Q: What is the target, and where is its site?

A: It is a bacterial RNA-binding S4 domain-containing protein, or possibly one domain of it. The site spans helices near the N-terminus, nearby loops, a strand and the C-terminal tail.

Q: Here is the target: MIRLGQFLKFANLAETGGMARELIAEGAVSVNGEKETRRGRQLHPGDVVTVRSGDQQVTETVDLSGEIDVPW

The starting antibody Fv is: VH: QVQLQQSGPRLVRPSQTLSLTCAISGDSITNRFLAWSWIRQSPSRGLEWLGRTFYRRSWLNDYAVSVKSRITVNPDTSRNQFTLQLNSVTPEDTALYYCARSFSFLDHFDIWGQGTLVTVSS VL: QSALTQPASVSGSPGQSITISCTGTSSDVGDLDEVSWYQQHPDKAPKVLLYEVSKRPSGVSSRFSGSKSGNTASLTISGLQAEDQADYHCSSDAVNEPTVFGGGTKLTVL

Predicted starting complex, target first:
Amino acid sequence: MIRLGQFLKFANLAETGGMARELIAEGAVSVNGEKETRRGRQLHPGDVVTVRSGDQQVTETVDLSGEIDVPW
Amino acid sequence: QVQLQQSGPRLVRPSQTLSLTCAISGDSITNRFLAWSWIRQSPSRGLEWLGRTFYRRSWLNDYAVSVKSRITVNPDTSRNQFTLQLNSVTPEDTALYYCARSFSFLDHFDIWGQGTLVTVSS
Amino acid sequence: QSALTQPASVSGSPGQSITISCTGTSSDVGDLDEVSWYQQHPDKAPKVLLYEVSKRPSGVSSRFSGSKSGNTASLTISGLQAEDQADYHCSSDAVNEPTVFGGGTKLTVL
């Protein structure tokens, strides 16, 4: 399974792992509609991740299909 | 089996552009889980990540702050390869240059090219 | 100045365990929970030994283990062997760049 901080990088919602860490710590990230502050939160296919910045937000659904050699 | 094969000139004069190529076999450069980086190594600075290219709905790039004004990393999907261009080189750019693969959500490099020693000298 | 500090050299005798440290020197590298370790023999490319602090890729000996405490990550090599003589590099994710490397540690096997 992919961790929340890794997913933010994978989905290009954060440019770096350090940016992902800061976004999560600041409370800008929600999983399935609830704020998540744990960078290590494990995600499952179908989970919905939202990142908020001011009046804007971006939502991405966890979909890791396609490649069998991904190290989960 | 995945392999990265480097090519390019080994001597470059100051103020010129350093250009290197990394050919990928066993993977597709458009694989959405992968990223393709250039890393260099010198005695004075050790290993130094320079930049990367990767495909996520469109081509994206990230560059190290220290070289951001001079670097370009370009994919070539038709040849399944990517290039490094570093402009306006000085002797401080003399280093052993590597290309390397990572997963785009992990920041470790699991496949490396063979290395190319590039000397910047008159 | 690297954001990650490693000792310049360490040494040990065959059969001993040794530890190489990697210490974060700024908030750029944070808690060091995405640290990787590489082994590099002379004239060879680095080879990844560990990622995510302690995870081993397939084919890497269990003699290599990793841990962290506070802002320091550690690589431990148990049952030291002659072929372990090499340079060892740590790396971490960061705020300003995807990856930063430590300065490297030369391991000598006596």
């Amino acid at each position: 399974m992919i961790r929340l901080g890794q997913f933010l990088k994978f989905a290009n919602l954060a440019e770096t792992g350090g940016m992902a860490r800061e976004l999560i710590a600041e409370g800008a990230v929600s999983v399935n509609g609830e704020k998540e502050t744990r960078r290590g939160r494990q995600l499952h296919p179908g989970d919905v991740v939202t990142v908020r910045s001011g009046d804007q937000q971006v939502t991405e659904t966890v979909d890791l299909s396609g490649e069998i050699d991904v190290p989960w | 089996q995945v392999q990265l094969q480097q090519s390019g000139p080994r001597l470059v004069r100051p103020s010129q552009t350093l250009s290197l190529t990394c050919a990928i076999s066993g993977d597709s450069i458009t694989n959405r889980f992968l990223a393709w980086s250039w890393i260099r190594q010198s005695p004075s600075r050790g290993l130094e990540w320079l930049g990367r290219t990767f495909y996520r709905r469109s081509w994206l790039n990230d560059y190290a702050v220290s070289v951001k004004s001079r670097i370009t990393v370009n994919p070539d999907t038709s040849r399944n390869q990517f290039t490094l261009q570093l402009n306006s080189v000085t002797p401080e750019d003399t280093a052993l240059y590597y290309c390397a693969r990572s997963f785009s959500f992990l920041d470790h490099f699991d496949i490396w090219g063979q290395g190319t020693l590039v000397t910047v000298s008159s | 100045q690297s954001a990650l500090t490693q000792p310049a050299s360490v040494s040990g005798s065959p059969g001993q365990s040794i530890t190489i440290s990697c210490t974060g020197t700024s908030s750029d590298v944070g808690d060091l929970d995405e640290v990787s370790w590489y082994q590099q023999h002379p004239d060879k490319a680095p080879k990844v030994l560990l990622y995510e602090v302690s995870k081993r890729p397939s084919g890497v000996s269990s003699r290599f283990s990793g841990s962290k405490s506070g802002n320091t990550a550690s690589l431990t090599i148990s049952g030291l062997q002659a072929e372990d003589q090499a340079d060892y590099h740590c790396s971490s994710d960061a705020v300003n760049e995807p990856t930063v490397f430590g300065g490297g540690t030369k391991l000598t096997v006596l």

How should I read the trials?

A: Every structure and binding outcome here is a computational estimate, with nothing measured. H: and L: mark the antibody's heavy and light chains, unprefixed residues are the target's, and numbering is sequential along each chain. Each trial is compared with the working design, the best so far.

Q: What comes of H:Phe33 to Arg with L:Gly30 to Arg?

A: The pair is predicted to impair binding and is dropped. H:Phe33 in CDR-H1 rests against Phe10, Leu64, Val70 and Trp72, while L:Gly30 grazes Arg21. The variant cannot be placed reliably. Charge may suit that hydrophobic patch poorly, but either substitution could be responsible.

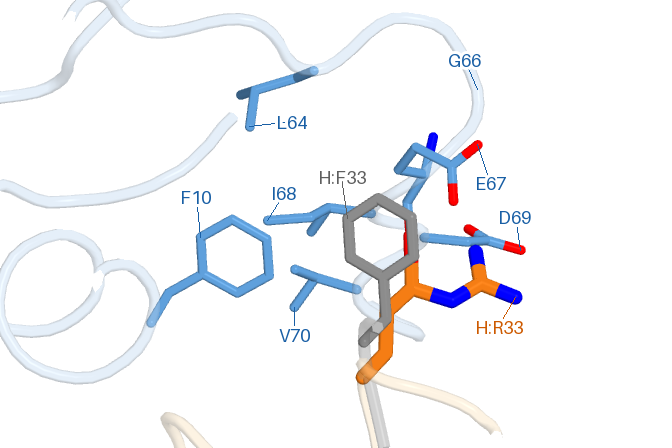
H:Phe33 to Arg near Phe10, Leu64 and Val70, with the old side chain gray, the new one orange and target residues blue. These views use one predicted model apiece and draw its polar contacts as dashes; the description keeps to bonds found in a majority of the models.

Q: And L:Ser27 to Asp with L:Val95 to Ile?

A: This outperforms in silico and becomes the working design. L:Asp27 loses serine's backbone hydrogen bond to Arg21. L:Ile95 in CDR-L3 keeps valine's backbone bond to Thr16 and its packing against Gly18 and Glu22. Elsewhere, H:Asp62 no longer sits near the like-charged Glu15, which may help.

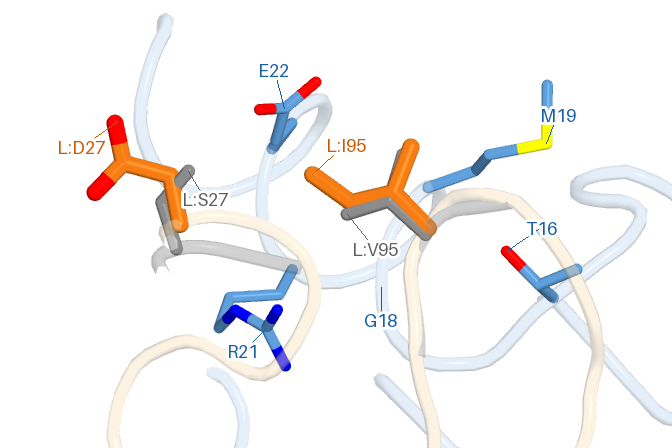
L:Val95 to Ile and L:Ser27 to Asp, with Thr16, Gly18, Arg21 and Glu22.

Q: What about L:Ala94 to Val?

A: Predicted affinity is lower, so alanine stays. Its backbone hydrogen-bonds to Thr16 and to the backbone of Gly18. A branched side chain might disturb this close approach, though the variant's position is uncertain.

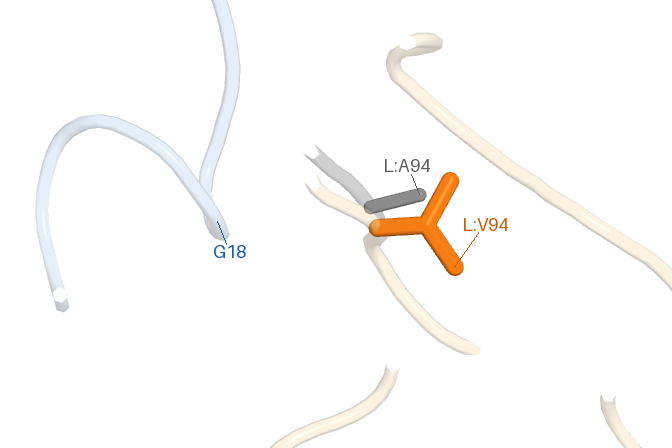
L:Ala94 to Val beside Gly18.

Q: How about L:Asp93 to Gln with L:Ala94 to Gln?

A: That brings a large predicted loss, and neither is kept. L:Asp93 lies against Gly17 and forms a salt bridge with Arg39, next to alanine's backbone bonds. Removing the charge may contribute, but no dependable structure emerges.

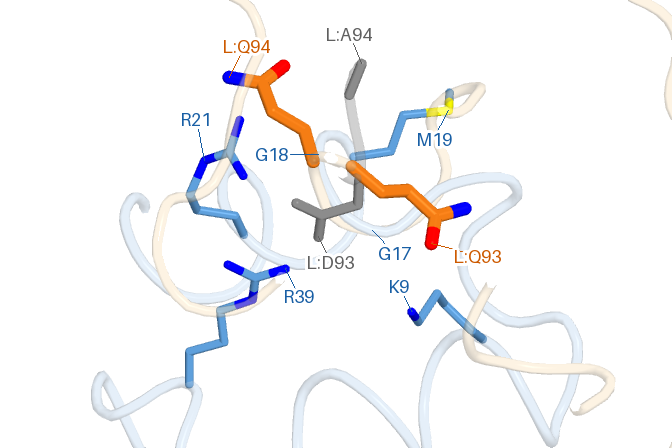
L:Asp93 to Gln and L:Ala94 to Gln, overlaid on the earlier pose near Gly17, Gly18 and Arg39.

Q: And L:Ala94 to Leu?

A: It is predicted to weaken binding and is set aside. The variant's placement is unclear, leaving the fate of the bonds to Thr16 and Gly18 unknown.

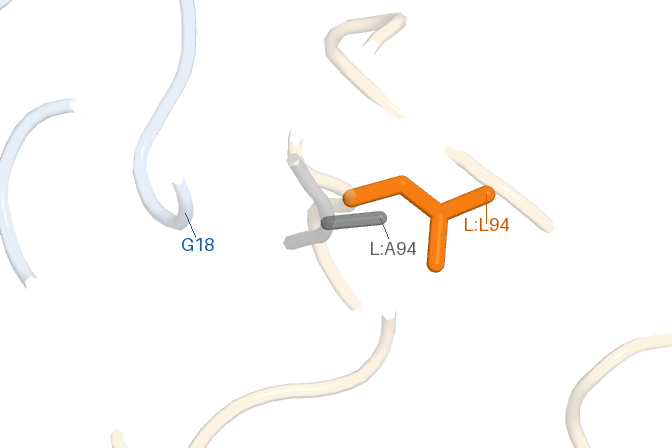
L:Ala94 to Leu beside Gly18.

Q: What happens with L:Ile95 to Leu and L:Asn96 to Asp?

A: They underperform in silico, so the working design stands. L:Ile95 contacts Thr16, Gly18 and Glu22, while L:Asn96 only brushes Thr16. The new contacts are too uncertain to tell whether shape or charge matters.

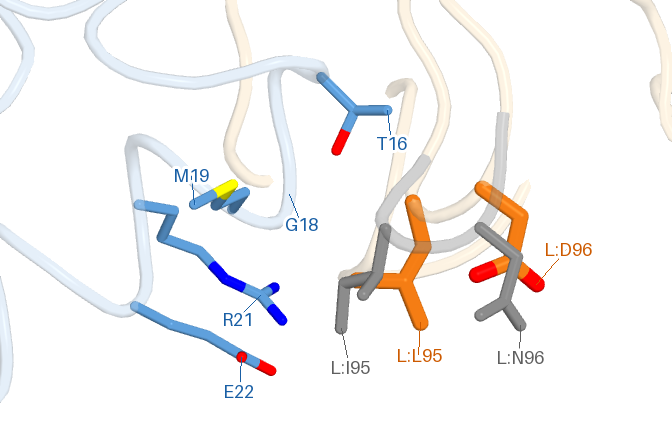
L:Ile95 to Leu and L:Asn96 to Asp near Thr16, Gly18 and Glu22.

Q: What of H:Phe54 to Arg with H:Phe103 to Tyr?

A: Together they are predicted to improve binding, and both carry forward. H:Phe54 in CDR-H2 has no stable contact, whereas arginine donates hydrogen bonds to the backbone of Lys9 and Phe10. In CDR-H3, tyrosine preserves the ring's packing against Val70 and Pro71, and adds packing with Asp69 and a hydrogen bond to its backbone. H:Arg56 also shifts its hydrogen bond from Phe10 to Ala11 and pairs with Glu60. Neither substitution can take sole credit.

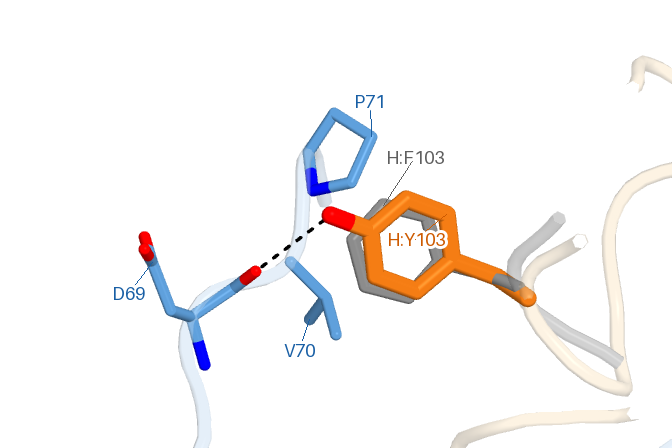
H:Phe103 to Tyr with Asp69, Val70 and Pro71.

Q: And H:Arg56 to Phe?

A: Predicted affinity is higher, and phenylalanine is adopted. It still lies against Phe10 and Ala11, but gives up the hydrogen bond to Ala11 and the salt bridge with Glu60. A nonpolar ring plausibly suits these neighbours, since it costs less than a charge to withdraw from water.

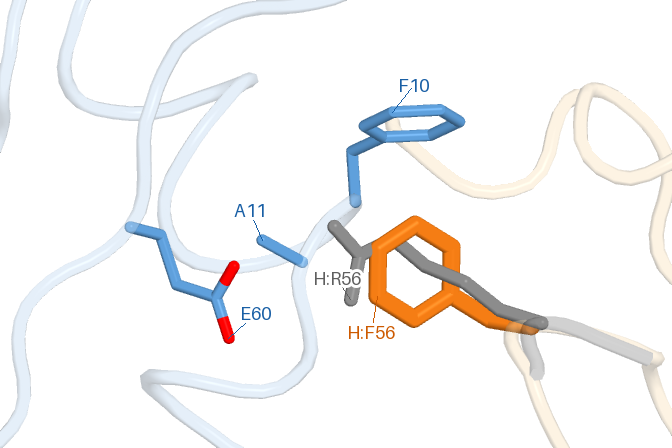
H:Arg56 to Phe with Phe10, Ala11 and Glu60.

Q: What about H:Phe56 to Arg with L:Ala94 to Leu?

A: Predicted binding is essentially unchanged, so the working design stays. Arginine regains the Glu60 salt bridge, leucine retains both of alanine's backbone bonds, and H:Tyr103 loses its bond to Asp69. Earlier trials disfavor each substitution separately, and the contacts do not explain why the pair is tolerated.

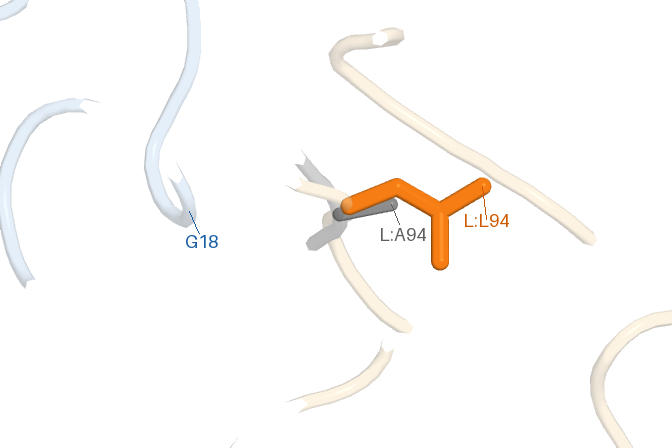
L:Ala94 to Leu next to Gly18.

Q: How does H:Ser104 to Trp fare?

A: It is predicted to impair binding severely and is discarded. This CDR-H3 serine lightly touches Lys9 and Phe10, while tryptophan finds no lasting contact, and neighbouring H:Phe105 loses Val70. The bulk probably disturbs the loop's fit.

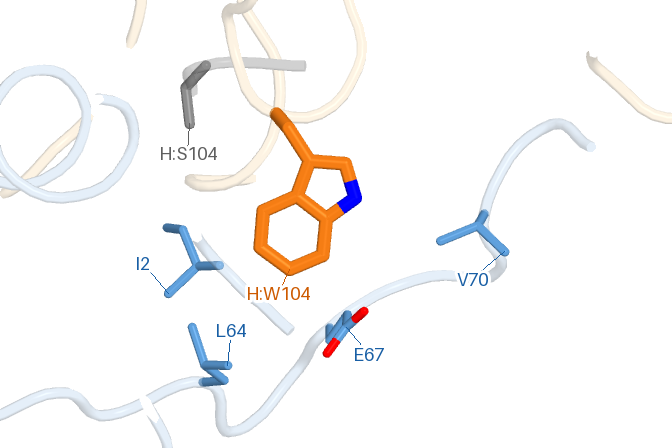
H:Ser104 to Trp, with the old binder overlaid on the new pose near Ile2, Leu64, Glu67 and Val70.

Q: And H:Phe105 to Leu?

A: Predicted affinity is far lower, so phenylalanine remains. It nestles among Gln6, Phe10, Val70 and Trp72, with a backbone hydrogen bond to Lys9. Leucine picks up Ile2 but loses Val70 and that bond, while H:Arg32 loses its Phe10 packing and Asp63 salt bridge. Hydrophobicity alone seems insufficient here.

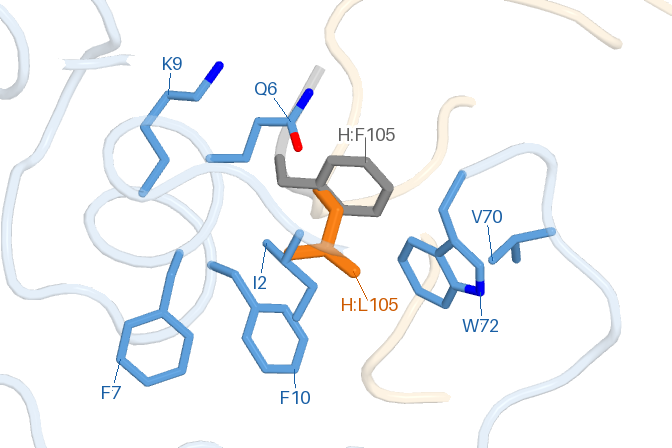
H:Phe105 to Leu among Ile2, Gln6, Phe10, Val70 and Trp72.

Q: What follows from H:Phe56 to Pro with L:Ile95 to Thr?

A: A large predicted loss rules the pair out. Proline only skims Phe10, where the ring covers Phe10 and Ala11. Threonine keeps Thr16 and Gly18 but loses Glu22. Reduced packing at either position could contribute.

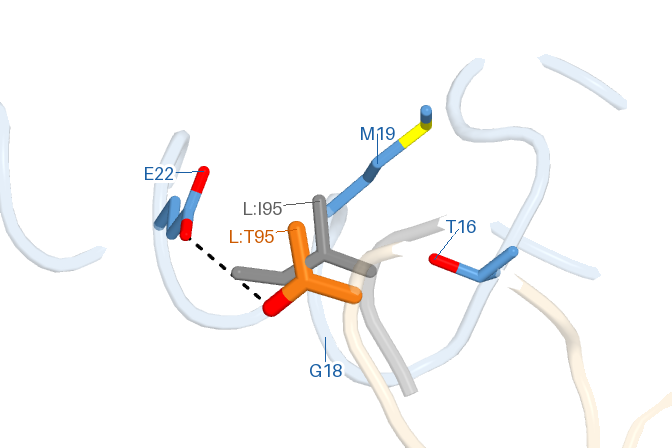
L:Ile95 to Thr with Thr16, Gly18 and Glu22.

Q: And L:Asp27 to Ser?

A: This reversion is predicted to strengthen binding and is kept. Neither residue holds a steady target contact here, so the contacts offer no explanation. The result hints that L:Ile95 drove the earlier paired gain.

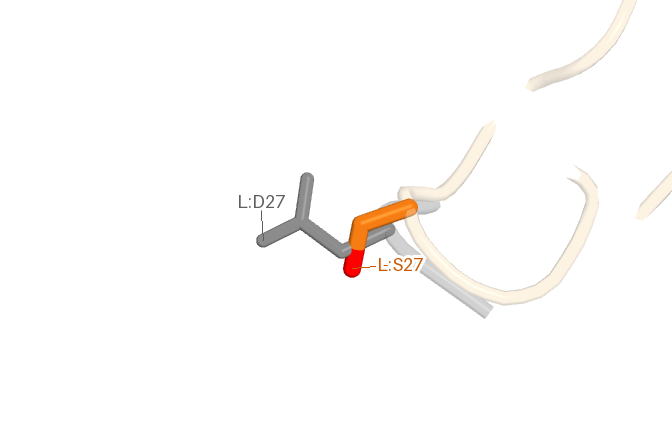
L:Asp27 to Ser, with no target residue close enough to draw.

Q: What does H:Ser104 to Pro do?

A: It underperforms in silico, and serine stays. Both residues just graze Lys9 and Phe10. However, H:Phe105 loses Val70, H:Arg32 loses Phe10 and H:Asp107 loses its Lys9 salt bridge, although L:Asp93 gains bridges to Lys9 and Arg39. Proline's rigid backbone may reshape the loop.

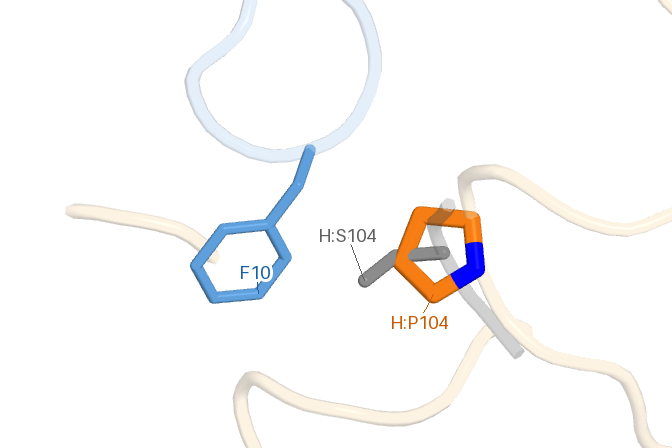
H:Ser104 to Pro beside Phe10.

Q: How about H:Phe105 to Glu?

A: It is predicted to weaken binding greatly and is dropped. Glutamate keeps the backbone bond to Lys9 and touches Ile2 and Gln6, but loses the ring's contacts with Phe10, Val70 and Trp72. A carboxylate is presumably a poor partner for that nonpolar cluster.

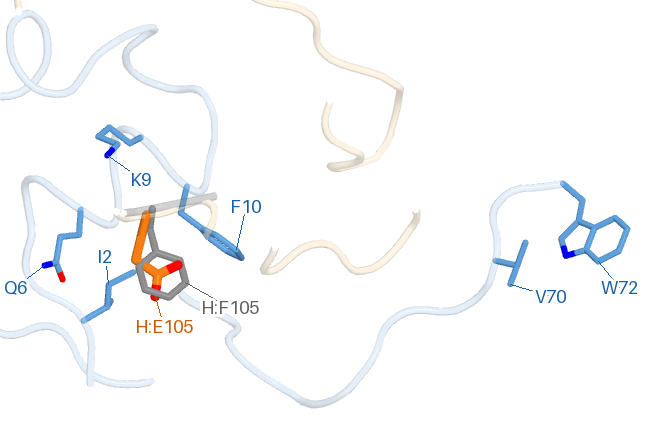
H:Phe105 to Glu among Ile2, Gln6, Phe10, Val70 and Trp72.

Q: And H:Ser104 to Tyr?

A: The predicted loss is large, so serine is retained. Tyrosine presses against Lys9 and Phe10 and hydrogen-bonds to the Lys9 backbone. Meanwhile H:Phe105 loses its own Lys9 bond, along with Val70 and Trp72. The added contacts appear to come at the expense of a more valuable neighbour.

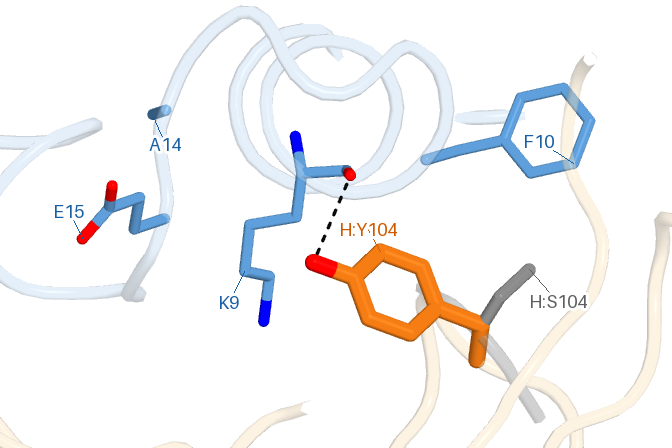
H:Ser104 to Tyr with Lys9, Phe10, Ala14 and Glu15.

Q: What about H:Asp107 to Gln with L:Asp93 to Leu?

A: Predicted affinity is lower, and neither is adopted. In the working design, H:Asp107 forms a salt bridge with Lys9, and L:Asp93 with Arg21. Glutamine scarcely reaches Lys9, and leucine keeps only the Gly17 packing. L:Glu34 and L:Asp33 take up those positive partners, apparently without fully compensating.

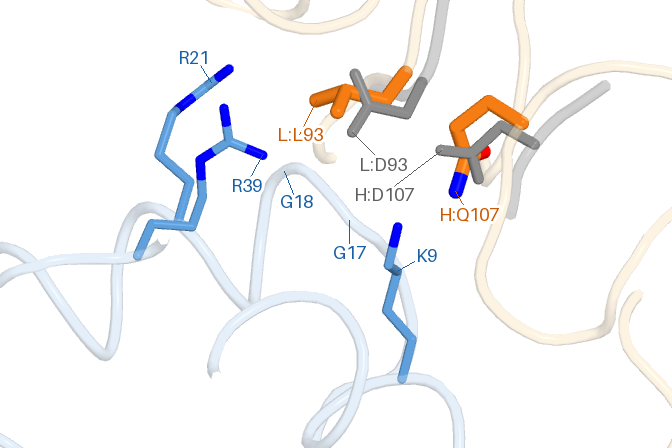
L:Asp93 to Leu and H:Asp107 to Gln with Lys9, Gly17 and Arg21.

Q: Which design comes out best overall?

A: The one carrying H:Phe54 to Arg, H:Arg56 to Phe, H:Phe103 to Tyr and L:Val95 to Ile. It far outperforms the start in silico, with a confidently modelled interface.

Its sequence is: VH: QVQLQQSGPRLVRPSQTLSLTCAISGDSITNRFLAWSWIRQSPSRGLEWLGRTRYFRSWLNDYAVSVKSRITVNPDTSRNQFTLQLNSVTPEDTALYYCARSYSFLDHFDIWGQGTLVTVSS VL: QSALTQPASVSGSPGQSITISCTGTSSDVGDLDEVSWYQQHPDKAPKVLLYEVSKRPSGVSSRFSGSKSGNTASLTISGLQAEDQADYHCSSDAINEPTVFGGGTKLTVL

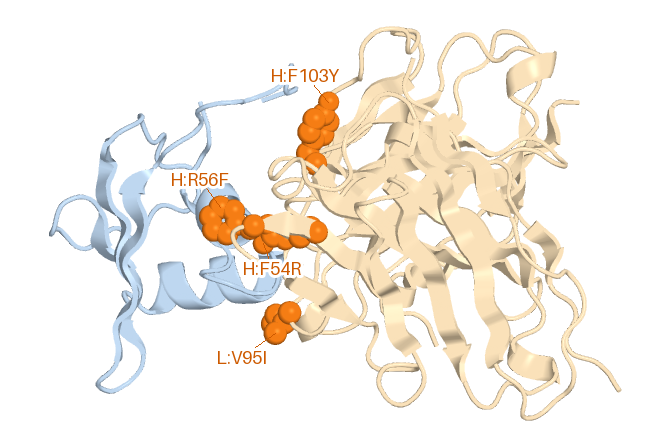
The whole final complex, with the target pale blue, the binder pale orange and side chains that differ from the start as orange spheres.

Q: So what does this target want from a binder?

A: The predictions favor aromatic rings around Phe10 and the tail: H:Phe105 against Phe10, Val70 and Trp72, H:Phe56 against Phe10 and Ala11, and probably H:Phe33 by Leu64. They also favor side chains that hydrogen-bond to the target's backbone, supplied jointly by H:Arg54 and H:Tyr103.

Around that core, they favor acidic residues facing positive charges, notably H:Asp107 at Lys9 and L:Asp93 at Arg21. CDR-L3 holds Thr16 and Gly18 through its backbone, with L:Ile95 adding packing and L:Ala94 the safest neighbour, although leucine is tolerated there in one combination.

They argue against removing the ring at H:105, neutralizing both aspartates, or putting bulk or proline at H:104, where a small serine seems to let H:Phe105 settle into place.